# Substitutions in a nanobody designed against VapC9

Our target is an archaeal VapC9 PIN-like domain-containing protein.

Target sequence: MKKKKVILDTNFLLIPGQFKIDIFTQIENLVKEPIVLCIINKSIKELNQLAVVGKEKDRFAAKLALVLIRQKNLKTLNSFATKRSVDDIIVRKADNNTYVATQDKALRKRLREKKAKIIGMRQKKYLVII

Starting nanobody, numbered sequentially along the chain: QVQLQESGGGLVQAGGSLRLSCAASGRLSSDYFMGWFRQAPGKEREFVAAIWSIDGKINYADSVKGRFTISRDNAKNTVYLQMNSLKPEDTAVYYCAAAEFVGYILEIRYWGQGTQVTVSS

Modelled complex:
Amino acid sequence: MKKKKVILDTNFLLIPGQFKIDIFTQIENLVKEPIVLCIINKSIKELNQLAVVGKEKDRFAAKLALVLIRQKNLKTLNSFATKRSVDDIIVRKADNNTYVATQDKALRKRLREKKAKIIGMRQKKYLVII
Amino acid sequence: QVQLQESGGGLVQAGGSLRLSCAASGRLSSDYFMGWFRQAPGKEREFVAAIWSIDGKINYADSVKGRFTISRDNAKNTVYLQMNSLKPEDTAVYYCAAAEFVGYILEIRYWGQGTQVTVSS
């Protein structure tokens, strides 16, 4: 049985540190089929930068995200398009077999055109498929 | 081994400008950033500005956005910090820093000795 890709954007990975939410357990409960958790390689660079250049709260959230990427064995999706944004890379990789976890309204609109499913957070507490 | 040498600090009146330079000697990896941190008396060292080597992405602390500009001269392996509209609150020792990946994690590997910037009212 084919596994569905769940791509998390950079800011979604900050949620565990910012709001003390176990997004991985919630995604597993929310998506009732086999999944592979994924992140874009450029997002890892963004998290590393934020861990150094961010405000104290954001540095903590970014460092926790980097630990969780390793602990949860997120699959890194490589892109060599160094000038493209993470959002552009996500849209290019998305299809109808893809979930994307994001709070960004503009990215969500582009993803609907690709027929990808969207996971978002409500009330800073729980995740939903939109 | 990389050494970082800052220059350009000094005393300036509020509203004035200074330009800091940081020259790197030695070889950094292909994927790094260089930038500036500052430390005022009695405070922790804080981020000011950085520029990433591969895509030229730039970050600024909120307190300096619109007033400071970071740039890089690739031929000289040098970064600059143009500081305009200086305020007394910008008074600090400014440190050049270079960060490289150690495996998966980005770490600041090199620090300069620092250059004093003093902004008088």

Every structure and outcome here comes from computation, and no affinity has been measured.

## I54S/L106F

We begin with the binder's Ile54 in CDR2 and Leu106 in CDR3, which become serine and phenylalanine. The starting design, our first baseline, has no reliable placement on the target, so we cannot say what either touches.

Under I54S/L106F, predicted affinity for the target goes down. The variant is just as hard to place, which leaves us no contacts to explain the loss and no way to separate the two substitutions. We keep the starting design.

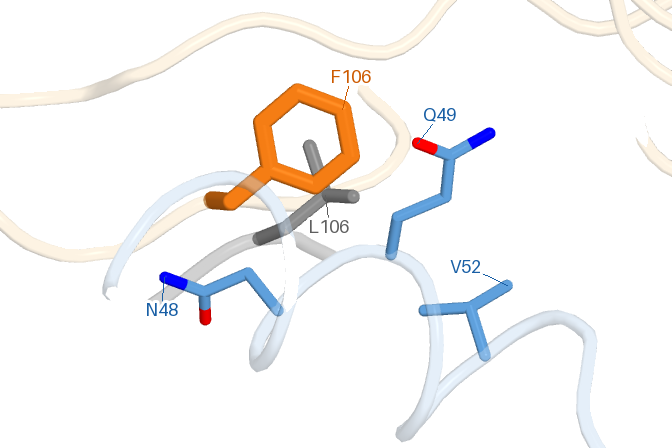
L106F is shown near the target's Asn48, Gln49 and Val52, with the old side chain in gray, the new one in orange and target residues in blue. Here and below, any dashes link polar atoms that lie close in one sampled model; the text follows the consensus of the predictions, so the two can differ.

## N59S

Next we shorten the binder's Asn59, in CDR2, to serine. Its partners on the target are likewise unknown at this point.

When N59S is applied, contact with the target is expected to weaken. Serine is still polar but has less reach. Without a trustworthy pose we cannot tell whether that matters, and Asn59 stays.

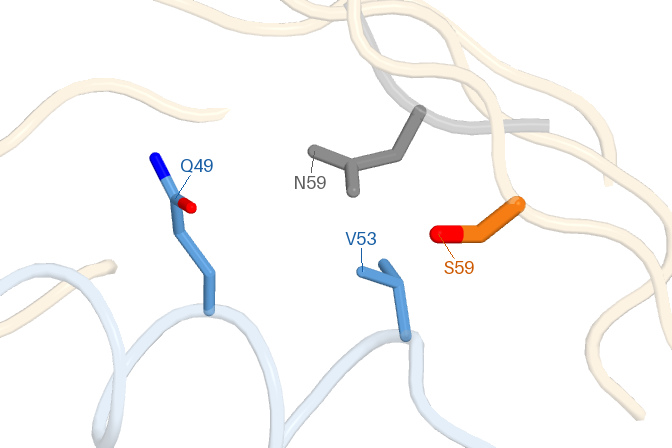
N59S is shown with the target's Gln49 and Val53.

## I105Y

Back in CDR3, the binder's Ile105, with no contacts we can yet assign, becomes a larger, aromatic tyrosine.

Under I105Y, the modelled interface becomes neither stronger nor weaker. The pose remains uncertain, so this tells us little about what the position prefers. The baseline is unchanged.

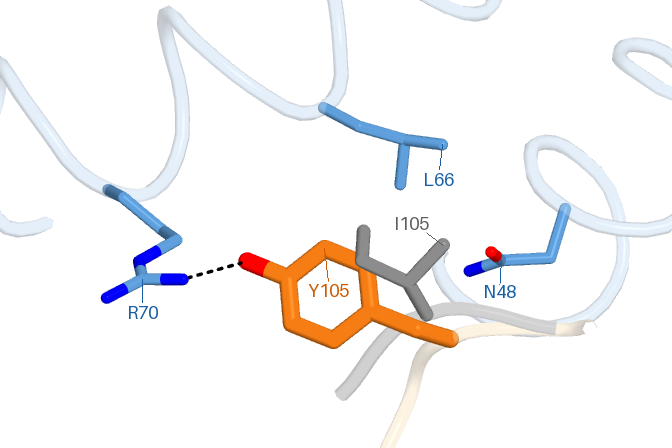
I105Y is shown with the target's Asn48, Leu66 and Arg70.

## K57S

Now we take the binder's Lys57 in CDR2, also without known partners, and replace its long, positively charged side chain with serine.

Relative to the baseline, K57S makes the nanobody a better predicted binder. We now have a credible pose, in which Ser57 hydrogen-bonds to the target's Lys45. A plausible reading is that a lysine here is repelled by Lys45, whereas a small hydroxyl group can accept a hydrogen bond from it. This variant becomes the baseline.

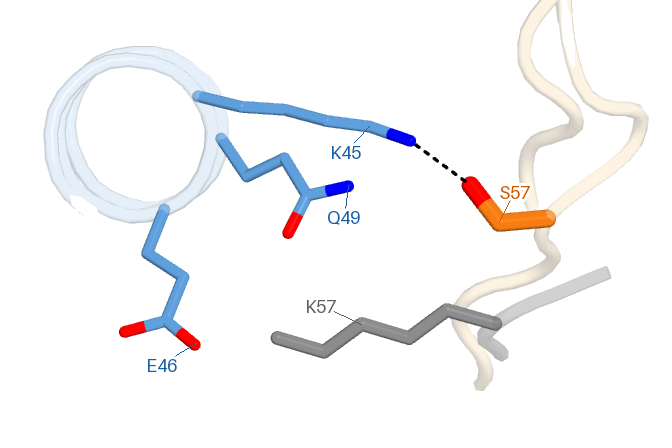
K57S is shown with the target's Lys45, Glu46 and Gln49.

## S57H/Y104V

Here the binder's Ser57, partner of the target's Lys45, becomes histidine, and its Tyr104 becomes valine. That CDR3 tyrosine rests against the target's Leu66, Val67 and Arg70.

What S57H/Y104V produces is much weaker predicted binding. The nanobody can no longer be placed with confidence. Valine may be too short to cover the patch under the tyrosine ring, and histidine may fit poorly beside Lys45, but either could be responsible. We keep neither.

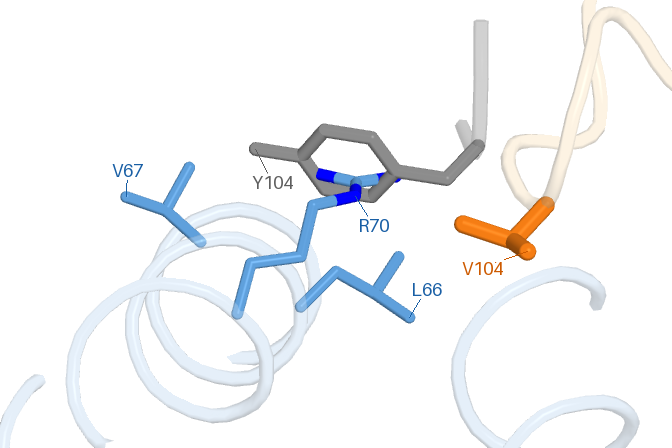
Y104V is shown with the target's Leu66, Val67 and Arg70.

## S57K/Y104G

At the same binder positions, Ser57 returns to lysine and Tyr104 becomes glycine. Again we are changing the hydrogen-bond partner of the target's Lys45 and the ring that lies on its Leu66, Val67 and Arg70.

Computed binding under S57K/Y104G is severely impaired, and the pose is again uncertain. The variant undoes a favorable substitution, while glycine removes a packing side chain and probably loosens the loop. We cannot apportion the loss, and the K57S design remains the baseline.

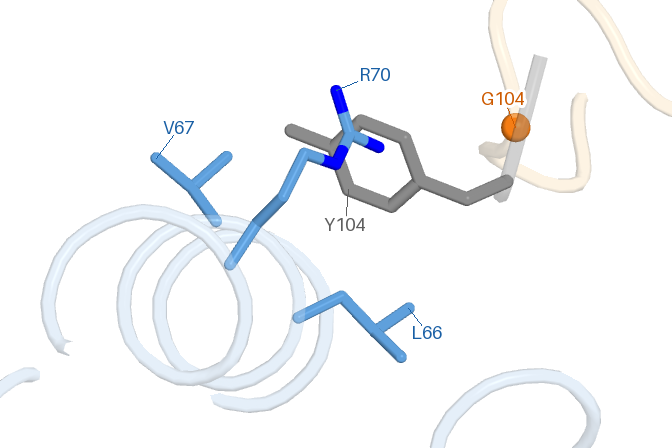
Y104G is shown with the target's Leu66, Val67 and Arg70.

## I105L alongside Tyr104

The binder's Ile105 now leans on the target's Leu66. We exchange it for leucine, which has the same atoms but branches one carbon farther from the backbone.

Under I105L, predicted affinity goes down sharply, and no dependable pose survives. The contacts do not explain so large an effect, though this baseline may be only marginally settled on the target. Isoleucine stays.

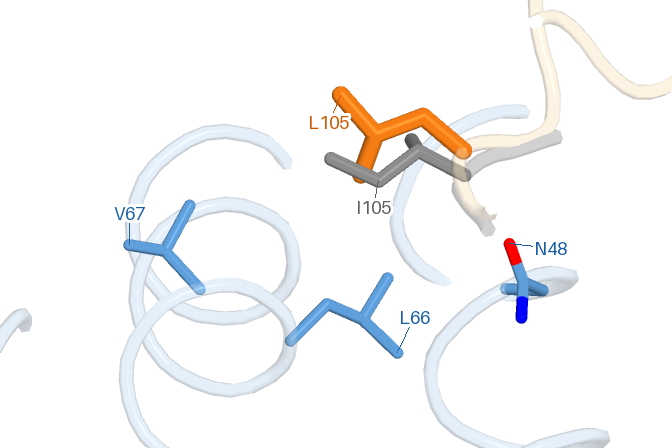
I105L is shown with the target's Asn48, Leu66 and Val67.

## F33L/Y104W

Now the binder's Phe33, which reaches from CDR1 to the target's Val52 and Val53, becomes leucine. Its Tyr104, lying over the target's Leu66, Val67 and Arg70, becomes tryptophan.

When F33L/Y104W is applied, modelled contact with the target strengthens greatly. Leu33 only grazes the target's Gln49 and Val53. Trp104 sits against Ile44, Leu66 and Arg70, and its backbone hydrogen-bonds to the target's Asn48. Elsewhere, the binder's Asp31 gains a salt bridge to Lys45, and its Trp52 trades packing against Gln49 for a hydrogen bond to it.

A broad indole suits a patch of aliphatic side chains edged by arginine, and a smaller residue at 33 may let its neighbors settle. We cannot credit either alone, and both enter the baseline.

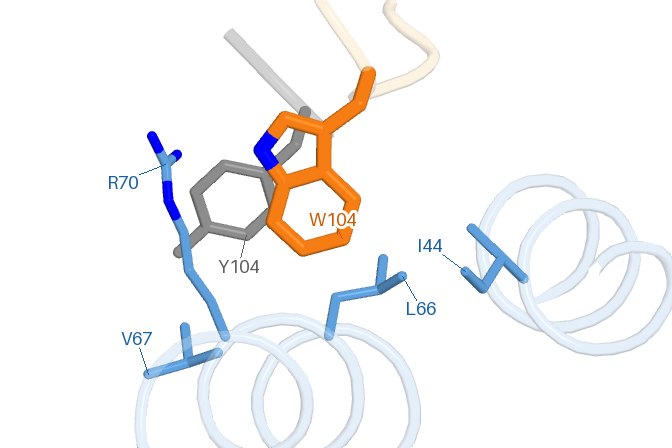
Y104W is shown with the target's Ile44, Leu66, Val67 and Arg70.

## I105L alongside Trp104

We apply I105L to this new baseline, where the binder's Ile105 still touches the target's Leu66.

Under I105L, the predicted interface is about as strong as before. Leucine keeps the Leu66 contact, although the binder's Trp104 loses touch with the target's Ile44. Notice that this same substitution was very costly earlier. Perhaps a better-anchored loop can absorb a change in branching. With nothing gained, we retain Ile105.

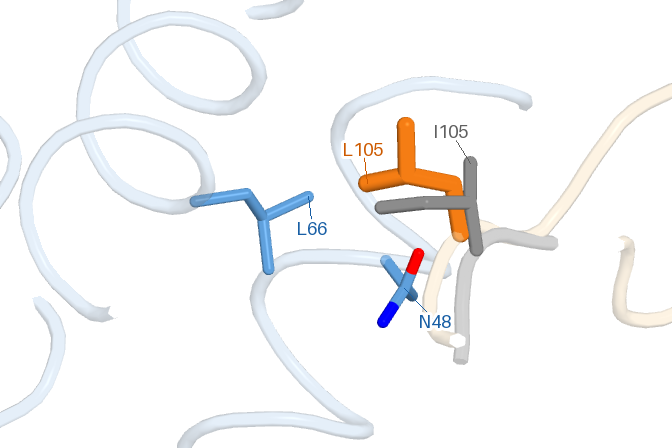
I105L is shown with the target's Asn48 and Leu66.

## L33H

The binder's Leu33 makes only glancing contact with the target's Gln49 and Val53. We change it to histidine, a polar ring.

Relative to the baseline, L33H makes the nanobody a far poorer predicted binder. His33 holds no consistent contact with the target. The binder's Trp52 gives up its packing on Lys45 and its hydrogen bond to Gln49, and lies against the target's Gln49, Val52 and Val53 instead. The salt bridge from the binder's Asp31 also disappears. Position 33 therefore seems to act indirectly, by helping to orient Trp52. We keep leucine.

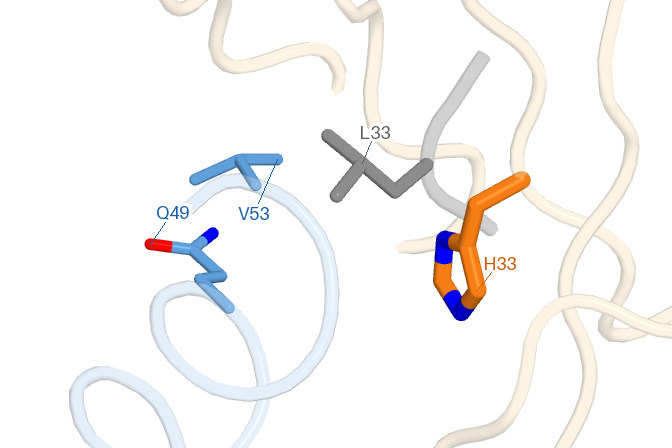
L33H is shown with the target's Gln49 and Val53.

## F101W/I108V

This variant enlarges one CDR3 side chain and trims another. The binder's Phe101, against the target's Asn48, becomes tryptophan, and its Ile108, against the target's Val52, becomes valine.

What F101W/I108V produces is tighter predicted binding. Trp101 spans both Lys45 and Asn48, and Val108 still reaches Val52. The gain comes despite the loss of the salt bridge between the binder's Asp31 and Lys45. The larger ring may compensate by covering the lysine's hydrocarbon chain, although neither substitution is tested alone. We carry both forward.

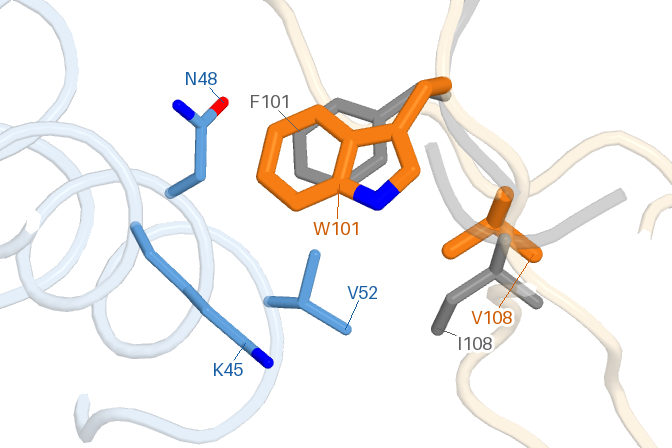
F101W/I108V is shown with the target's Lys45, Asn48 and Val52.

## L106Q

The binder's Leu106 nestles against the target's Asn48 and Val52, and its backbone hydrogen-bonds to Asn48. We substitute glutamine, similar in size but polar.

Predicted binding under L106Q is badly impaired, and the placement becomes unreliable. Glutamine has the same backbone groups, so the side chain is the likely problem: an amide is a poor partner for valine and costly to bury. Leu106 stays.

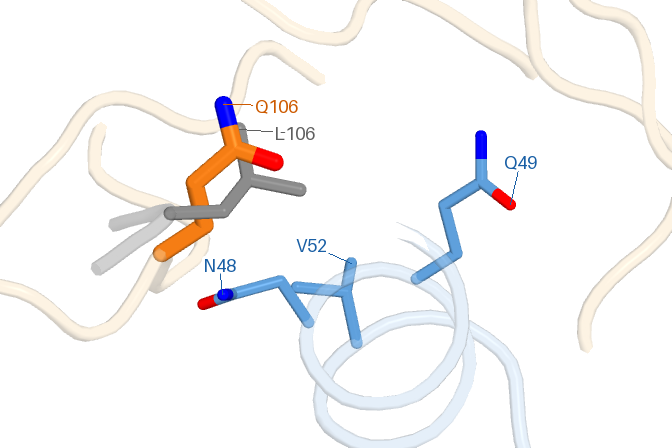
L106Q is shown with the target's Asn48, Gln49 and Val52.

## L106Y

We now give the binder a tyrosine in place of that same leucine, the one touching the target's Asn48 and Val52.

Under L106Y, computed affinity goes down steeply, again without a convincing pose. Taken with glutamine, this suggests a snug site that wants a compact, nonpolar side chain. The early loss with phenylalanine fits, though it came with a second substitution. The baseline stands.

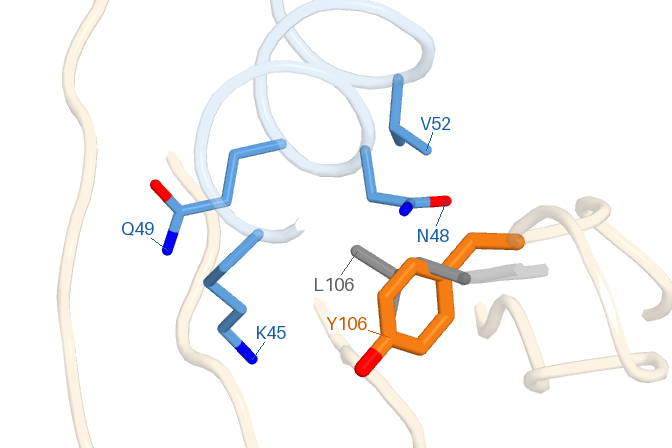
L106Y is shown with the target's Lys45, Asn48, Gln49 and Val52.

## I105S

We return to the binder's Ile105, in contact with the target's Leu66, and make it a small, polar serine.

When I105S is applied, contact with the target is expected to weaken greatly. Ser105 leaves Leu66 and merely brushes Asn48. The binder's Trp104 loses Arg70 and its Val108 loses the target's Val52, while its Trp52 gains packing on Gln49. Hydrophobic bulk at 105 appears to help seat the whole loop, even if the earlier leucine results show that bulk is not always enough. We keep isoleucine.

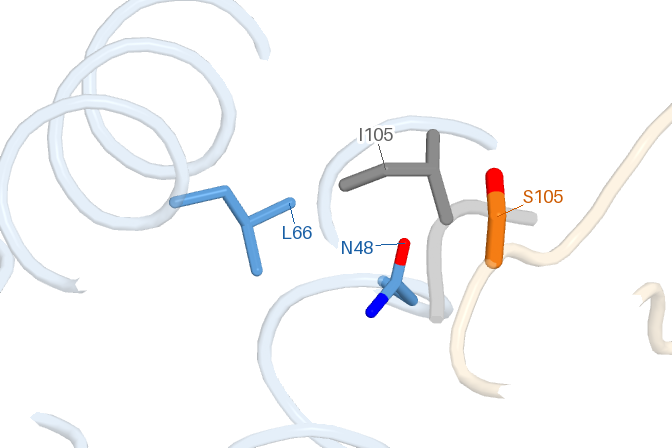
I105S is shown with the target's Asn48 and Leu66.

## N59S/W104E

The binder's Asn59 hydrogen-bonds to the target's Gln49 and touches Val53. Its Trp104 covers Leu66 and Arg70, with a backbone hydrogen bond to Asn48. They become serine and glutamate, respectively.

Under N59S/W104E, the modelled interface becomes weaker. Ser59 keeps the bond to Gln49 but loses Val53. Glu104 only skims Asn48 and forms no salt bridge with Arg70. The binder's Ile105 and Val108 also lose their hold on Leu66 and Val52. Lost hydrophobic packing is a likely cause, but N59S was unfavorable by itself earlier, so both substitutions may contribute. Neither is kept.

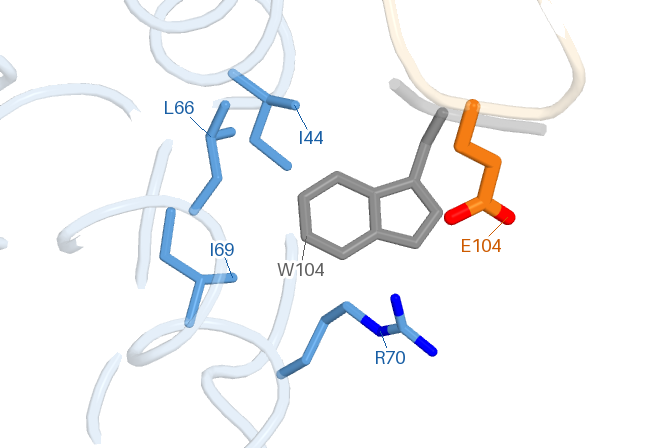
W104E is shown with the target's Ile44, Leu66, Ile69 and Arg70.

## D31L/N59D

The binder's Asp31, in CDR1 and now without a lasting target contact, becomes leucine. Its Asn59, which meets the target's Gln49 and Val53, becomes aspartate.

Relative to the baseline, D31L/N59D makes the nanobody a much poorer predicted binder, with no reliable pose. Aspartate lacks asparagine's side-chain hydrogen-bond donor and would put a charge beside Val53. Losing Asp31 might also reduce attraction to this lysine-rich target. We cannot separate these possibilities, and the baseline is unchanged.

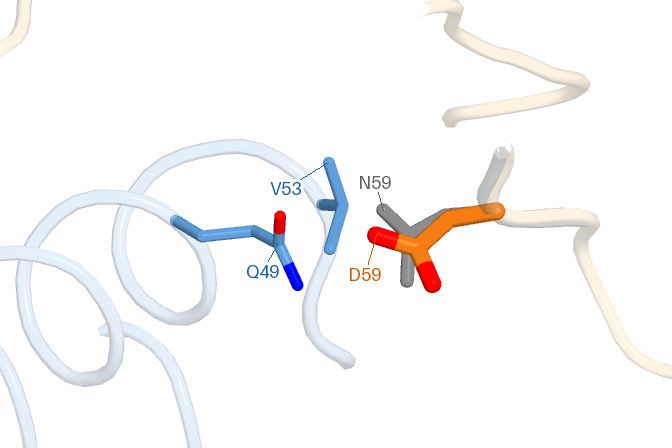
N59D is shown with the target's Gln49 and Val53, with the variant laid onto the earlier design's pose.

## The design and its target

Our best design combines F33L/K57S/F101W/Y104W/I108V. It has a confidently modelled interface and is predicted to bind far better than the starting nanobody.

Final sequence: QVQLQESGGGLVQAGGSLRLSCAASGRLSSDYLMGWFRQAPGKEREFVAAIWSIDGSINYADSVKGRFTISRDNAKNTVYLQMNSLKPEDTAVYYCAAAEWVGWILEVRYWGQGTQVTVSS

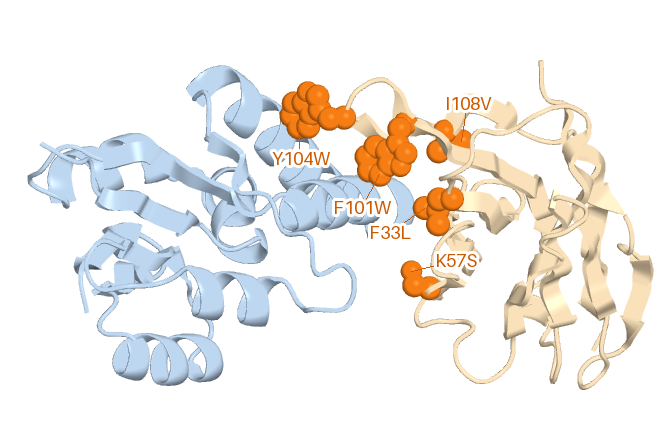
The whole final complex is shown with the target in pale blue, the binder in pale orange and the side chains that differ from the start as orange spheres.

So what does this helical surface want? The predictions favor mostly nonpolar packing, led by CDR3. They favor tryptophan at binder position 101 over the target's Lys45 and Asn48, tryptophan at 104 over Leu66 and Arg70, and isoleucine at 105 against Leu66. The target's Val52 takes compact aliphatic side chains, leucine at 106 and valine at 108, while Asn48 hydrogen-bonds to the binder's backbone at 104 and 106.

Outside CDR3, the binder's Trp52 lies against Lys45, and both it and a neutral Asn59 hydrogen-bond to Gln49. Asn59 and the framework's Phe47 cover the target's Val53. Leucine at 33 and serine at 57 are favored, although neither is a main contact in the final model. The binder's Glu44 sits near the target's Glu56, a possible repulsion that remains untested.

The predictions argue against histidine at binder position 33, lysine at 57, serine at 105, and polar or bulky replacements at 106. With less certainty, they also disfavor shortening or charging Asn59 and giving up the aromatic ring at 104.